# Designing a nanobody against a Methanothrix transcriptional regulator

The target is a helix-turn-helix (HTH) transcriptional regulator from an unclassified Methanothrix, possibly just one domain of the protein.

Target sequence: MRDHEVFAEEQVREYMINACVQSARIAGYSDAVGVLRGVIMLALEPISMDDLVETTGYSKSTISSNMNLLETLGLVMRIVTPGDKKYRYLPVTDADTLRRAIMNRVKVEIHLLLQALEISEKTLVDANFPELEALQDRIVRMETFYRKAEQAIDLMERYDTDQLIALLKGSCND

The binder is a nanobody of 113 residues.

Starting design: EVQLVESGGGVVQPGGSLRLSCVASRISLSISAMAWYRQTPGNQRDWLATISVDGSTNYADSVKGRFTVSRDNAKNTVYLQMNSLRPEDTALYYCRDKLYGYWGQGTLVTVSS

Modelled complex:
Amino acid sequence: MRDHEVFAEEQVREYMINACVQSARIAGYSDAVGVLRGVIMLALEPISMDDLVETTGYSKSTISSNMNLLETLGLVMRIVTPGDKKYRYLPVTDADTLRRAIMNRVKVEIHLLLQALEISEKTLVDANFPELEALQDRIVRMETFYRKAEQAIDLMERYDTDQLIALLKGSCND
Amino acid sequence: EVQLVESGGGVVQPGGSLRLSCVASRISLSISAMAWYRQTPGNQRDWLATISVDGSTNYADSVKGRFTVSRDNAKNTVYLQMNSLRPEDTALYYCRDKLYGYWGQGTLVTVSS
Repeated sequence: MRDHEVFAEEQVREYMINACVQSARIAGYSDAVGVLRGVIMLALEPISMDDLVETTGYSKSTISSNMNLLETLGLVMRIVTPGDKKYRYLPVTDADTLRRAIMNRVKVEIHLLLQALEISEKTLVDANFPELEALQDRIVRMETFYRKAEQAIDLMERYDTDQLIALLKGSCND
Repeated sequence: EVQLVESGGGVVQPGGSLRLSCVASRISLSISAMAWYRQTPGNQRDWLATISVDGSTNYADSVKGRFTVSRDNAKNTVYLQMNSLRPEDTALYYCRDKLYGYWGQGTLVTVSS
């Protein structure tokens, strides 16, 4: 008969890693993204590449490419120590850092789309074809939407998460 | 509830062969490296072999060339093929998932004439 205490640490690893794997799958990423995130999220000290190989059984190549992705997503941080040849990794564990990383990716997309819409609007100034007015209307509506989205993100970035929550709770009482 | 269940142990003569199986429930082995260990009375568990997620394998020197680890993810099962068995291979054999850290209950292998 198993002692519940004997398996508690393993169960925590199971719950957290499986949640990260499911989250990665929903977002369209590999299982390796989820596994690596989950392992690092539970790490109490910076984790090395060799530790990740030992724990996960993935190759260094697989770990390296997925860690680059996780860094880009703002979910892990890479630590480099002068004189140490090995990278170490830490989870991003505070809500403001995570929110800022997510918002920044959205802002980059918005900027790229607004640039394209602006160029498209200018290109159509002297154009003539049957669907011109409908396309121009579509472009204007999309520009309005993306500028409002950008404005909302910029306003939210003025506050840390606790301040934003407090502000919104006060506003809802109005 | 997670379980790793080993089977295939038994009594075999020196030079014989056995195939151990480790079947998992409630966890998927497809995302975990799996390892085999063995233990004799009064001693710590000795690592024998590991199979990684991509199928690559690594073996302890004491069993290299005689033991082969493999996996069948469709059956959620890991195997240990043991050939050229010796009396010193007599032990309780365990599988372990390296990702979460669960252990099986063990299966006894006895090599004697």

The site is mostly helical. It combines charged and polar target residues (Glu10, Arg13, Glu14, Asn18, Asp31, Glu54) with nonpolar Ile17 and Val35, while loops contribute Phe7, Gly57 and Tyr58.

All structures and changes in binding here are computational predictions, not experimental observations. Both chains are numbered sequentially, without an antibody numbering scheme. Each mutant is made from, and compared with, the best design so far, called the current lead.

## Y100F

The binder's Tyr100, in CDR3, lies against target Arg13, Glu14 and Ile17, and hydrogen-bonds to Asn18 and, through backbone, to Arg13. Removing its hydroxyl gives a mutant that is superior by the score and becomes the current lead.

Phe100 rests on Glu14, Ile17 and Asn18 without those hydrogen bonds. The ring probably matters more than the hydroxyl, which is costly to shield from water.

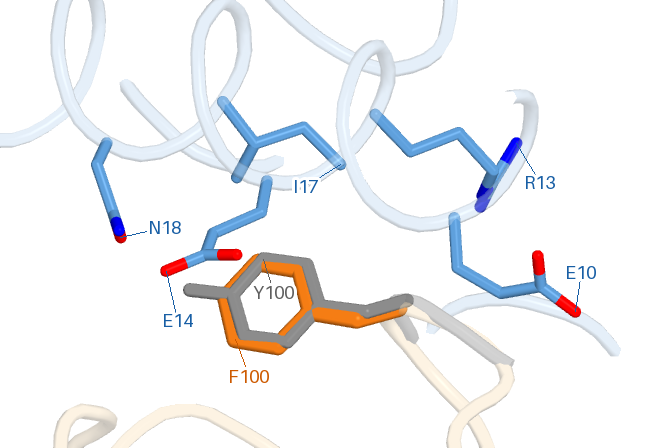
Y100F near Arg13, Glu14, Ile17 and Asn18, with the old side chain gray, the new one orange and target residues blue. The close-ups each come from a single predicted structure, whose polar contacts are dashed; the text goes by what most predictions agree on, which may be fewer bonds.

## I27S

In CDR1, the binder's Ile27 leans on target Glu14. With serine here, the design is far superior by the score, and the mutation is kept.

Ser27 hydrogen-bonds to Glu14. A small hydroxyl donor likely suits the carboxylate better than a hydrocarbon does.

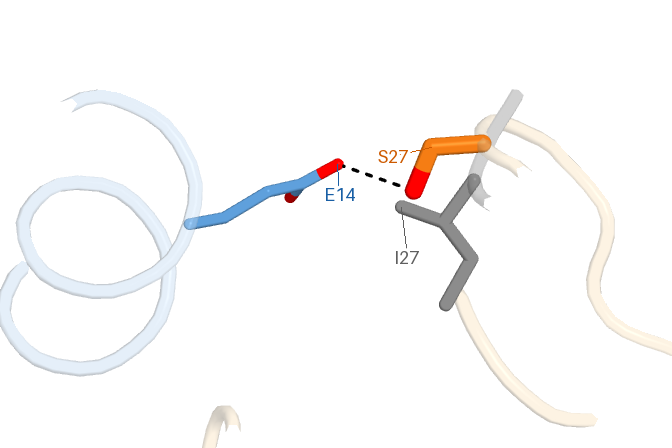
I27S beside target Glu14.

## L99Y

The binder's Leu99, in CDR3, contacts target Ile17 and Val35 and makes a backbone hydrogen bond to Arg13. Tyrosine proves far inferior by the score.

No reliable binding pose emerges. The ring may be too bulky for this nonpolar patch.

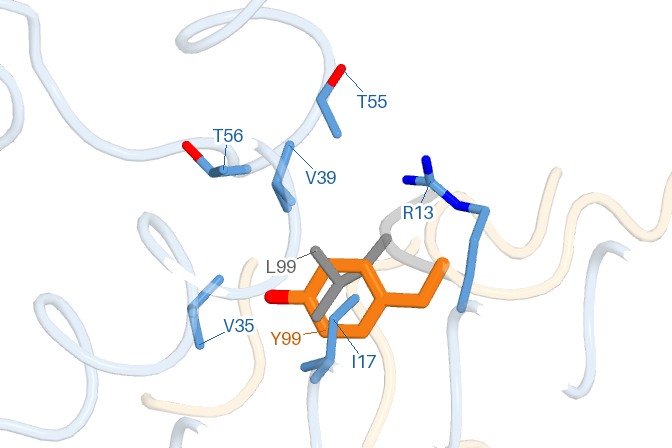
L99Y among target Arg13, Ile17, Val35 and Val39.

## F100S

In the current lead, the binder's Phe100 covers target Glu14 and Ile17, and the backbone hydrogen bond to Arg13 is present again. The serine mutant is far inferior by the score.

Its placement on the target is uncertain. Serine is presumably too small and polar to cover Ile17.

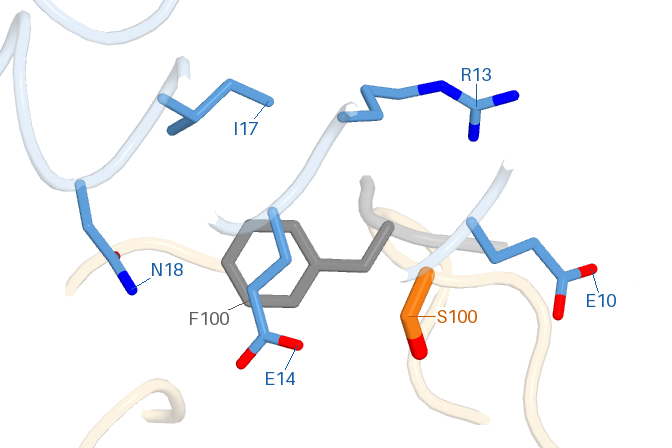
F100S near target Arg13, Glu14 and Ile17.

## F100D

Aspartate puts a negative charge where the binder's Phe100 meets target Glu14 and Ile17. By the score, the result is far inferior.

The complex cannot be modelled with confidence. Repulsion from Glu14 may compound the loss of the ring.

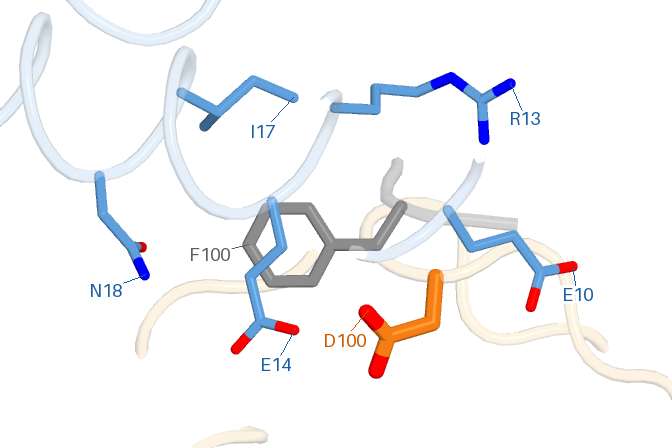
F100D with target Glu10, Glu14 and Ile17.

## F100K

Lysine brings a positive charge to the same spot, where binder Phe100 touches target Glu14 and Ile17. This mutant is inferior by the score.

Lys100 retains contact with Glu14 but forms no salt bridge, and it loses Ile17 and the Arg13 bond, although binder Leu99 gains target Thr56. Its flexible chain seems only a partial substitute for the ring.

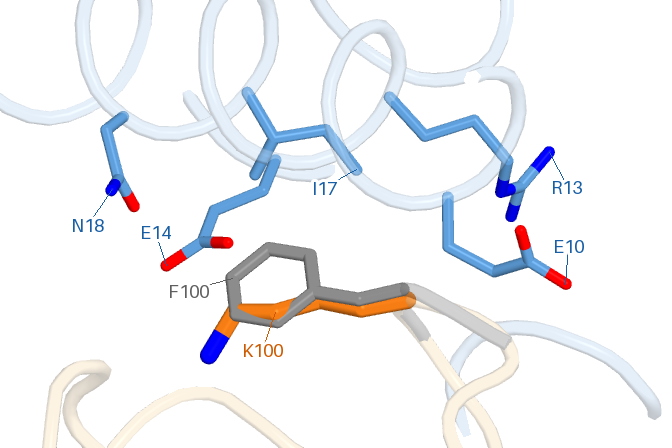
F100K alongside target Arg13, Glu14 and Ile17.

## G101Y

The binder's Gly101, in CDR3, only grazes target Glu10. Installing tyrosine leaves the design far inferior by the score.

Tyr101 reaches target Arg13, but other binder residues give way: Ser27 loses its bond to Glu14, Phe100 its backbone bond to Arg13, and Tyr102 its contact with Phe7. The added bulk probably displaces the loop.

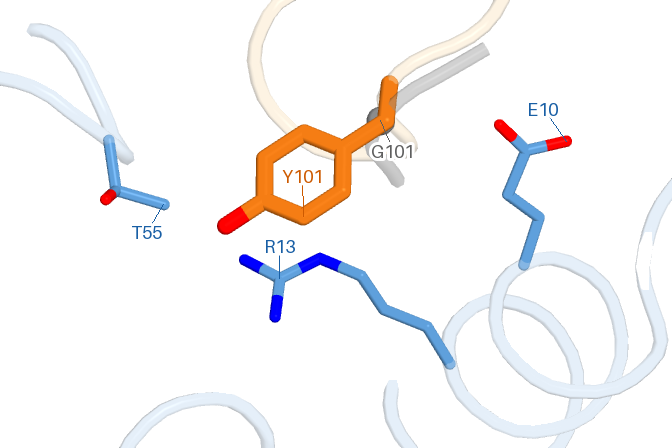
G101Y near target Glu10, Arg13 and Thr55.

## F100I

Isoleucine replaces the binder's Phe100, keeping a nonpolar group over target Glu14 and Ile17. The mutant comes out inferior by the score.

Ile100 preserves those contacts and the Arg13 bond, and adds Glu10. Elsewhere, binder Leu99 gains target Thr56, while binder Lys98 loses its packing and backbone-directed hydrogen bond at target Glu54. A branched side chain may seat CDR3 less well than a flat ring.

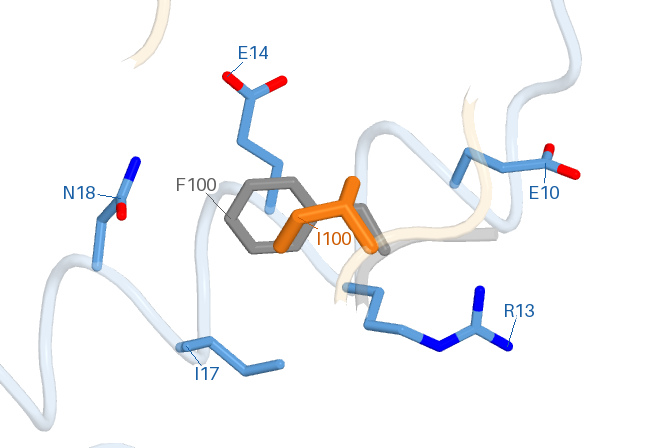
F100I with target Glu10, Arg13, Glu14 and Ile17.

## R26W

The binder's Arg26, in CDR1, forms a salt bridge with target Glu14. Tryptophan in its place is inferior by the score.

Trp26 finds no lasting contact with the target, so a charge pair is apparently given up for nothing.

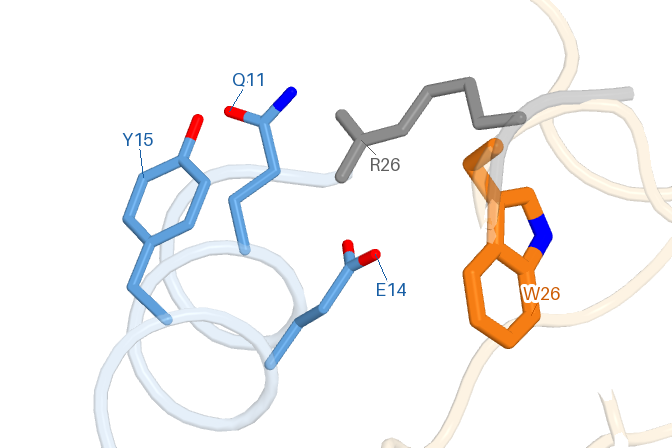
R26W near target Gln11, Glu14 and Tyr15.

## V53G

In CDR2, the binder's Val53 just brushes target Tyr58. Glycine is about level by the score, and the current lead stands.

Gly53 makes no persistent contact. Binder Ser52 trades its hydrogen bond to the target's Gly57 backbone for packing, and binder Ile31 gains target Val21. Valine seems to contribute little here.

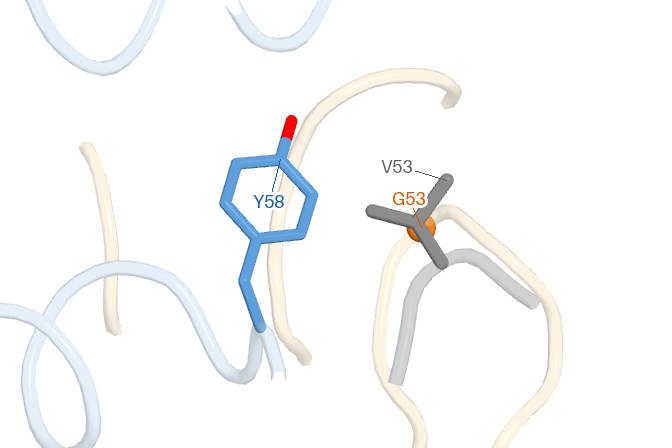
V53G beside target Tyr58.

## L99F

Phenylalanine replaces the binder's Leu99, which sits against target Ile17 and Val35. By the score, this mutant is far inferior.

As with tyrosine, there is no dependable pose. The two results suggest that the obstacle is the ring's size or shape, with or without a hydroxyl.

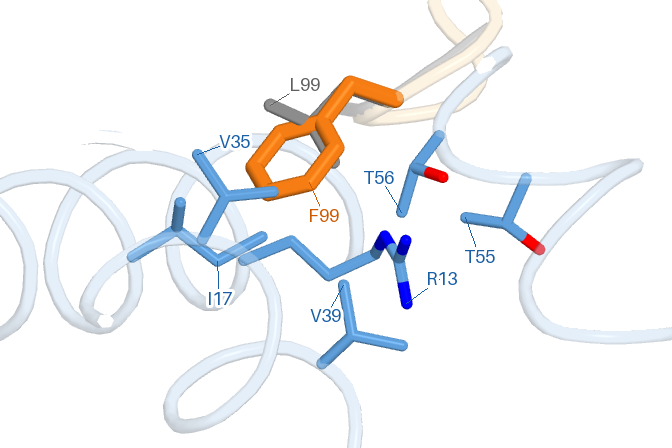
L99F laid onto the current lead's pose, near target Ile17, Val35 and Val39.

## F100N

Asparagine offers a neutral amide where the binder's Phe100 meets target Glu14 and Ile17. The outcome is a design far inferior by the score.

No convincing complex is predicted. Serine, aspartate and asparagine all fare alike, pointing to a need for size and nonpolar surface.

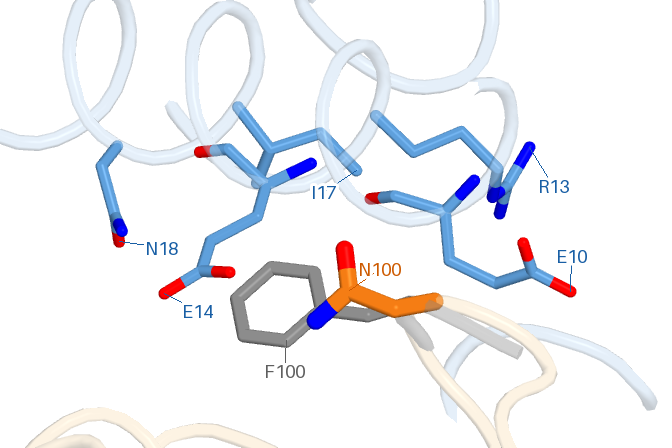
F100N overlaid on the current lead's pose, with target Glu14, Ile17 and Asn18.

## Y102P

The binder's Tyr102, in CDR3, lies on target Phe7 and Glu10 and hydrogen-bonds to Glu14. Proline makes the design far inferior by the score.

The pose becomes uncertain. Proline removes both ring and hydroxyl and restricts the backbone, and any of these could contribute.

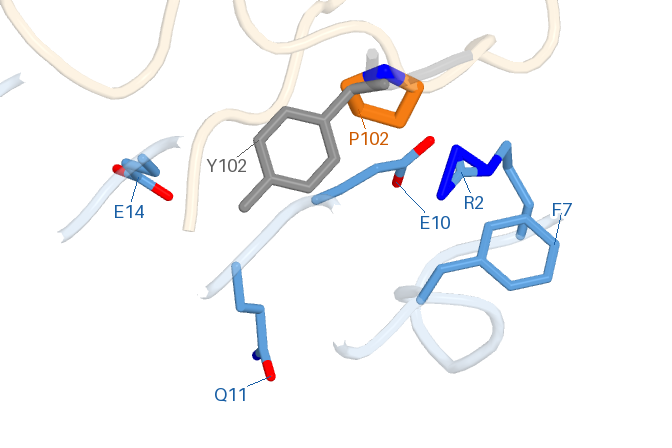
Y102P near target Phe7, Glu10 and Glu14.

## V53P

Proline now replaces the binder's Val53, which has only a glancing contact with target Tyr58. Superior by the score, this mutant takes over as the current lead.

Pro53 nestles against Gly57 and Tyr58, and binder Ser52 gains packing on Gly57. The compact, rigid ring may hold CDR2 in a shape that matches the target loop.

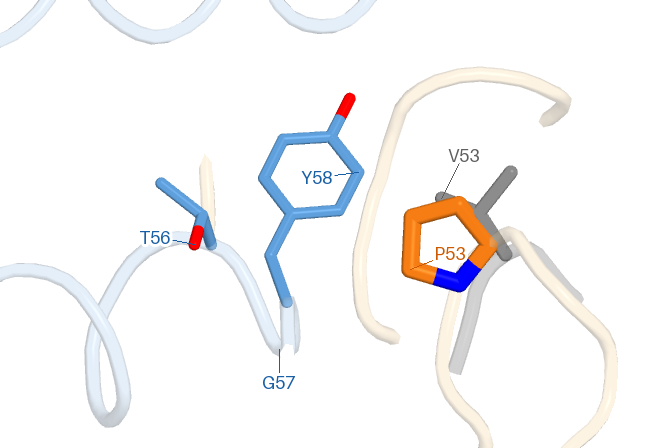
V53P beside target Thr56, Gly57 and Tyr58.

## I31W

In CDR1, the binder's Ile31 touches target Asp31 and Val35. The tryptophan mutant is far inferior by the score.

Trp31 keeps both neighbours, adds Ile17, Asn18 and Val21, and hydrogen-bonds to Asp31. Binder Phe100 gains target Arg13, while binder Tyr102 loses packing on Glu14. These contacts do not explain so large a drop, though crowding is possible.

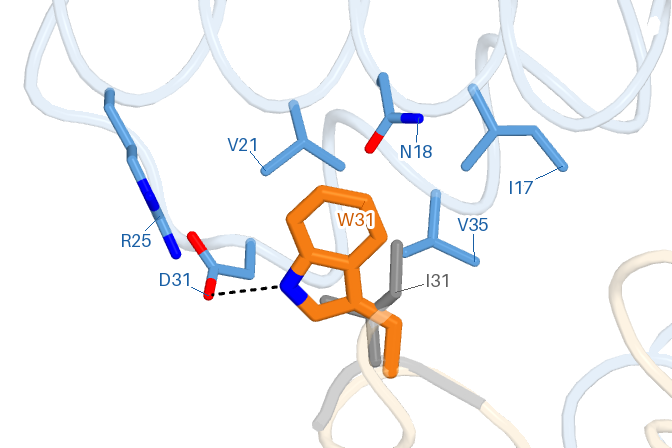
I31W among target Ile17, Asn18, Val21, Asp31 and Val35.

## Y102L

Leucine replaces the binder's Tyr102, which contacts target Phe7, Glu10 and Glu14 and hydrogen-bonds to the last. Against the current lead, it is inferior by the score.

Leu102 retains only Glu10. Binder Ser27 also loses its bond to Glu14, although Phe100 gains Arg13. As with proline, the loss of tyrosine's reach and hydroxyl is a likely cause.

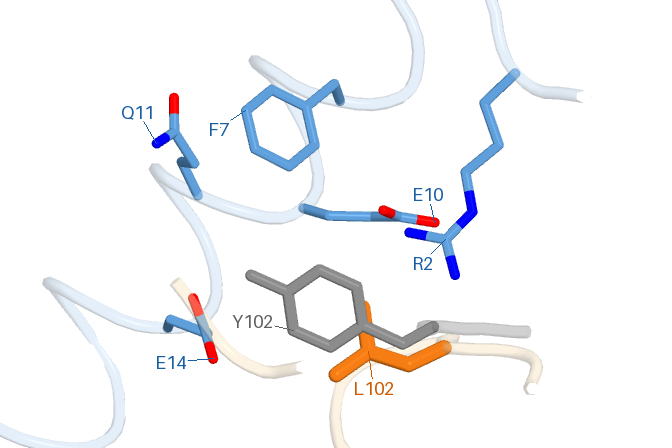
Y102L with target Phe7, Glu10 and Glu14.

## P53L

The binder's Pro53 rests on target Gly57 and Tyr58. Exchanging it for leucine yields a mutant far inferior by the score.

Leu53 scarcely reaches Tyr58, and binder Ser52 loses its packing on Gly57. Since glycine roughly matches valine and proline surpasses it, loop shape probably counts for more here than nonpolar bulk.

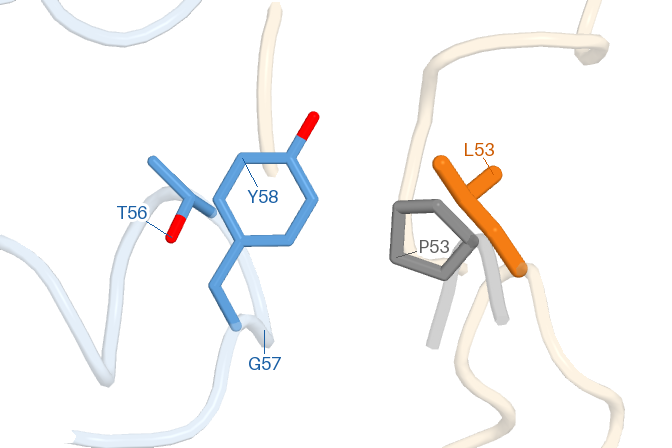
P53L near target Gly57 and Tyr58.

## What this target wants from a binder

The best design carries Y100F, I27S and V53P. It is far superior to the start by the score, and its interface is predicted with moderate confidence.

Final design: EVQLVESGGGVVQPGGSLRLSCVASRSSLSISAMAWYRQTPGNQRDWLATISPDGSTNYADSVKGRFTVSRDNAKNTVYLQMNSLRPEDTALYYCRDKLFGYWGQGTLVTVSS

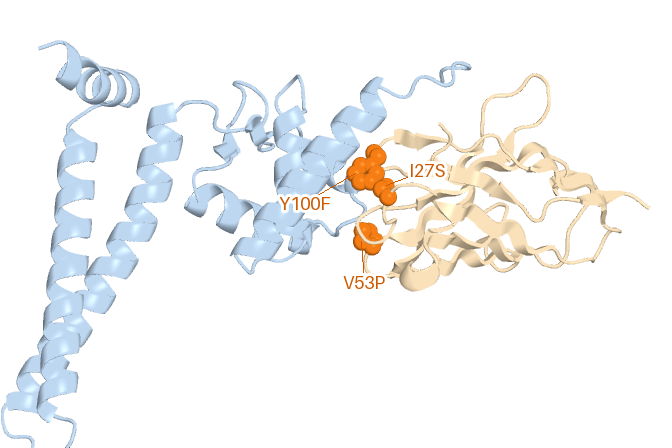
The final complex, with the target pale blue, the binder pale orange and the side chains that differ from the start as orange spheres.

The predictions favor polar partners for the target's Glu14: a small hydrogen-bond donor at binder position 27 and tyrosine at 102, which also reaches Phe7 and Glu10. Arginine is preferred to tryptophan at 26, although its salt bridge is not among the final contacts. Binder Lys98 pairs with target Glu54, but its importance is untested.

For the target's Ile17 and Val35, the predictions favor nonpolar side chains of the right shape: phenylalanine at binder position 100, leucine at 99 and isoleucine at 31. Against the target's Gly57 and Tyr58, they favor proline at 53, next to Ser52.

The changes they disfavor most are small polar residues at 100, aromatic rings at 31, 99 or 101, proline at 102 and leucine at 53. Extra contacts alone do not ensure better predicted binding, especially when a bulky side chain disturbs those its neighbours already make.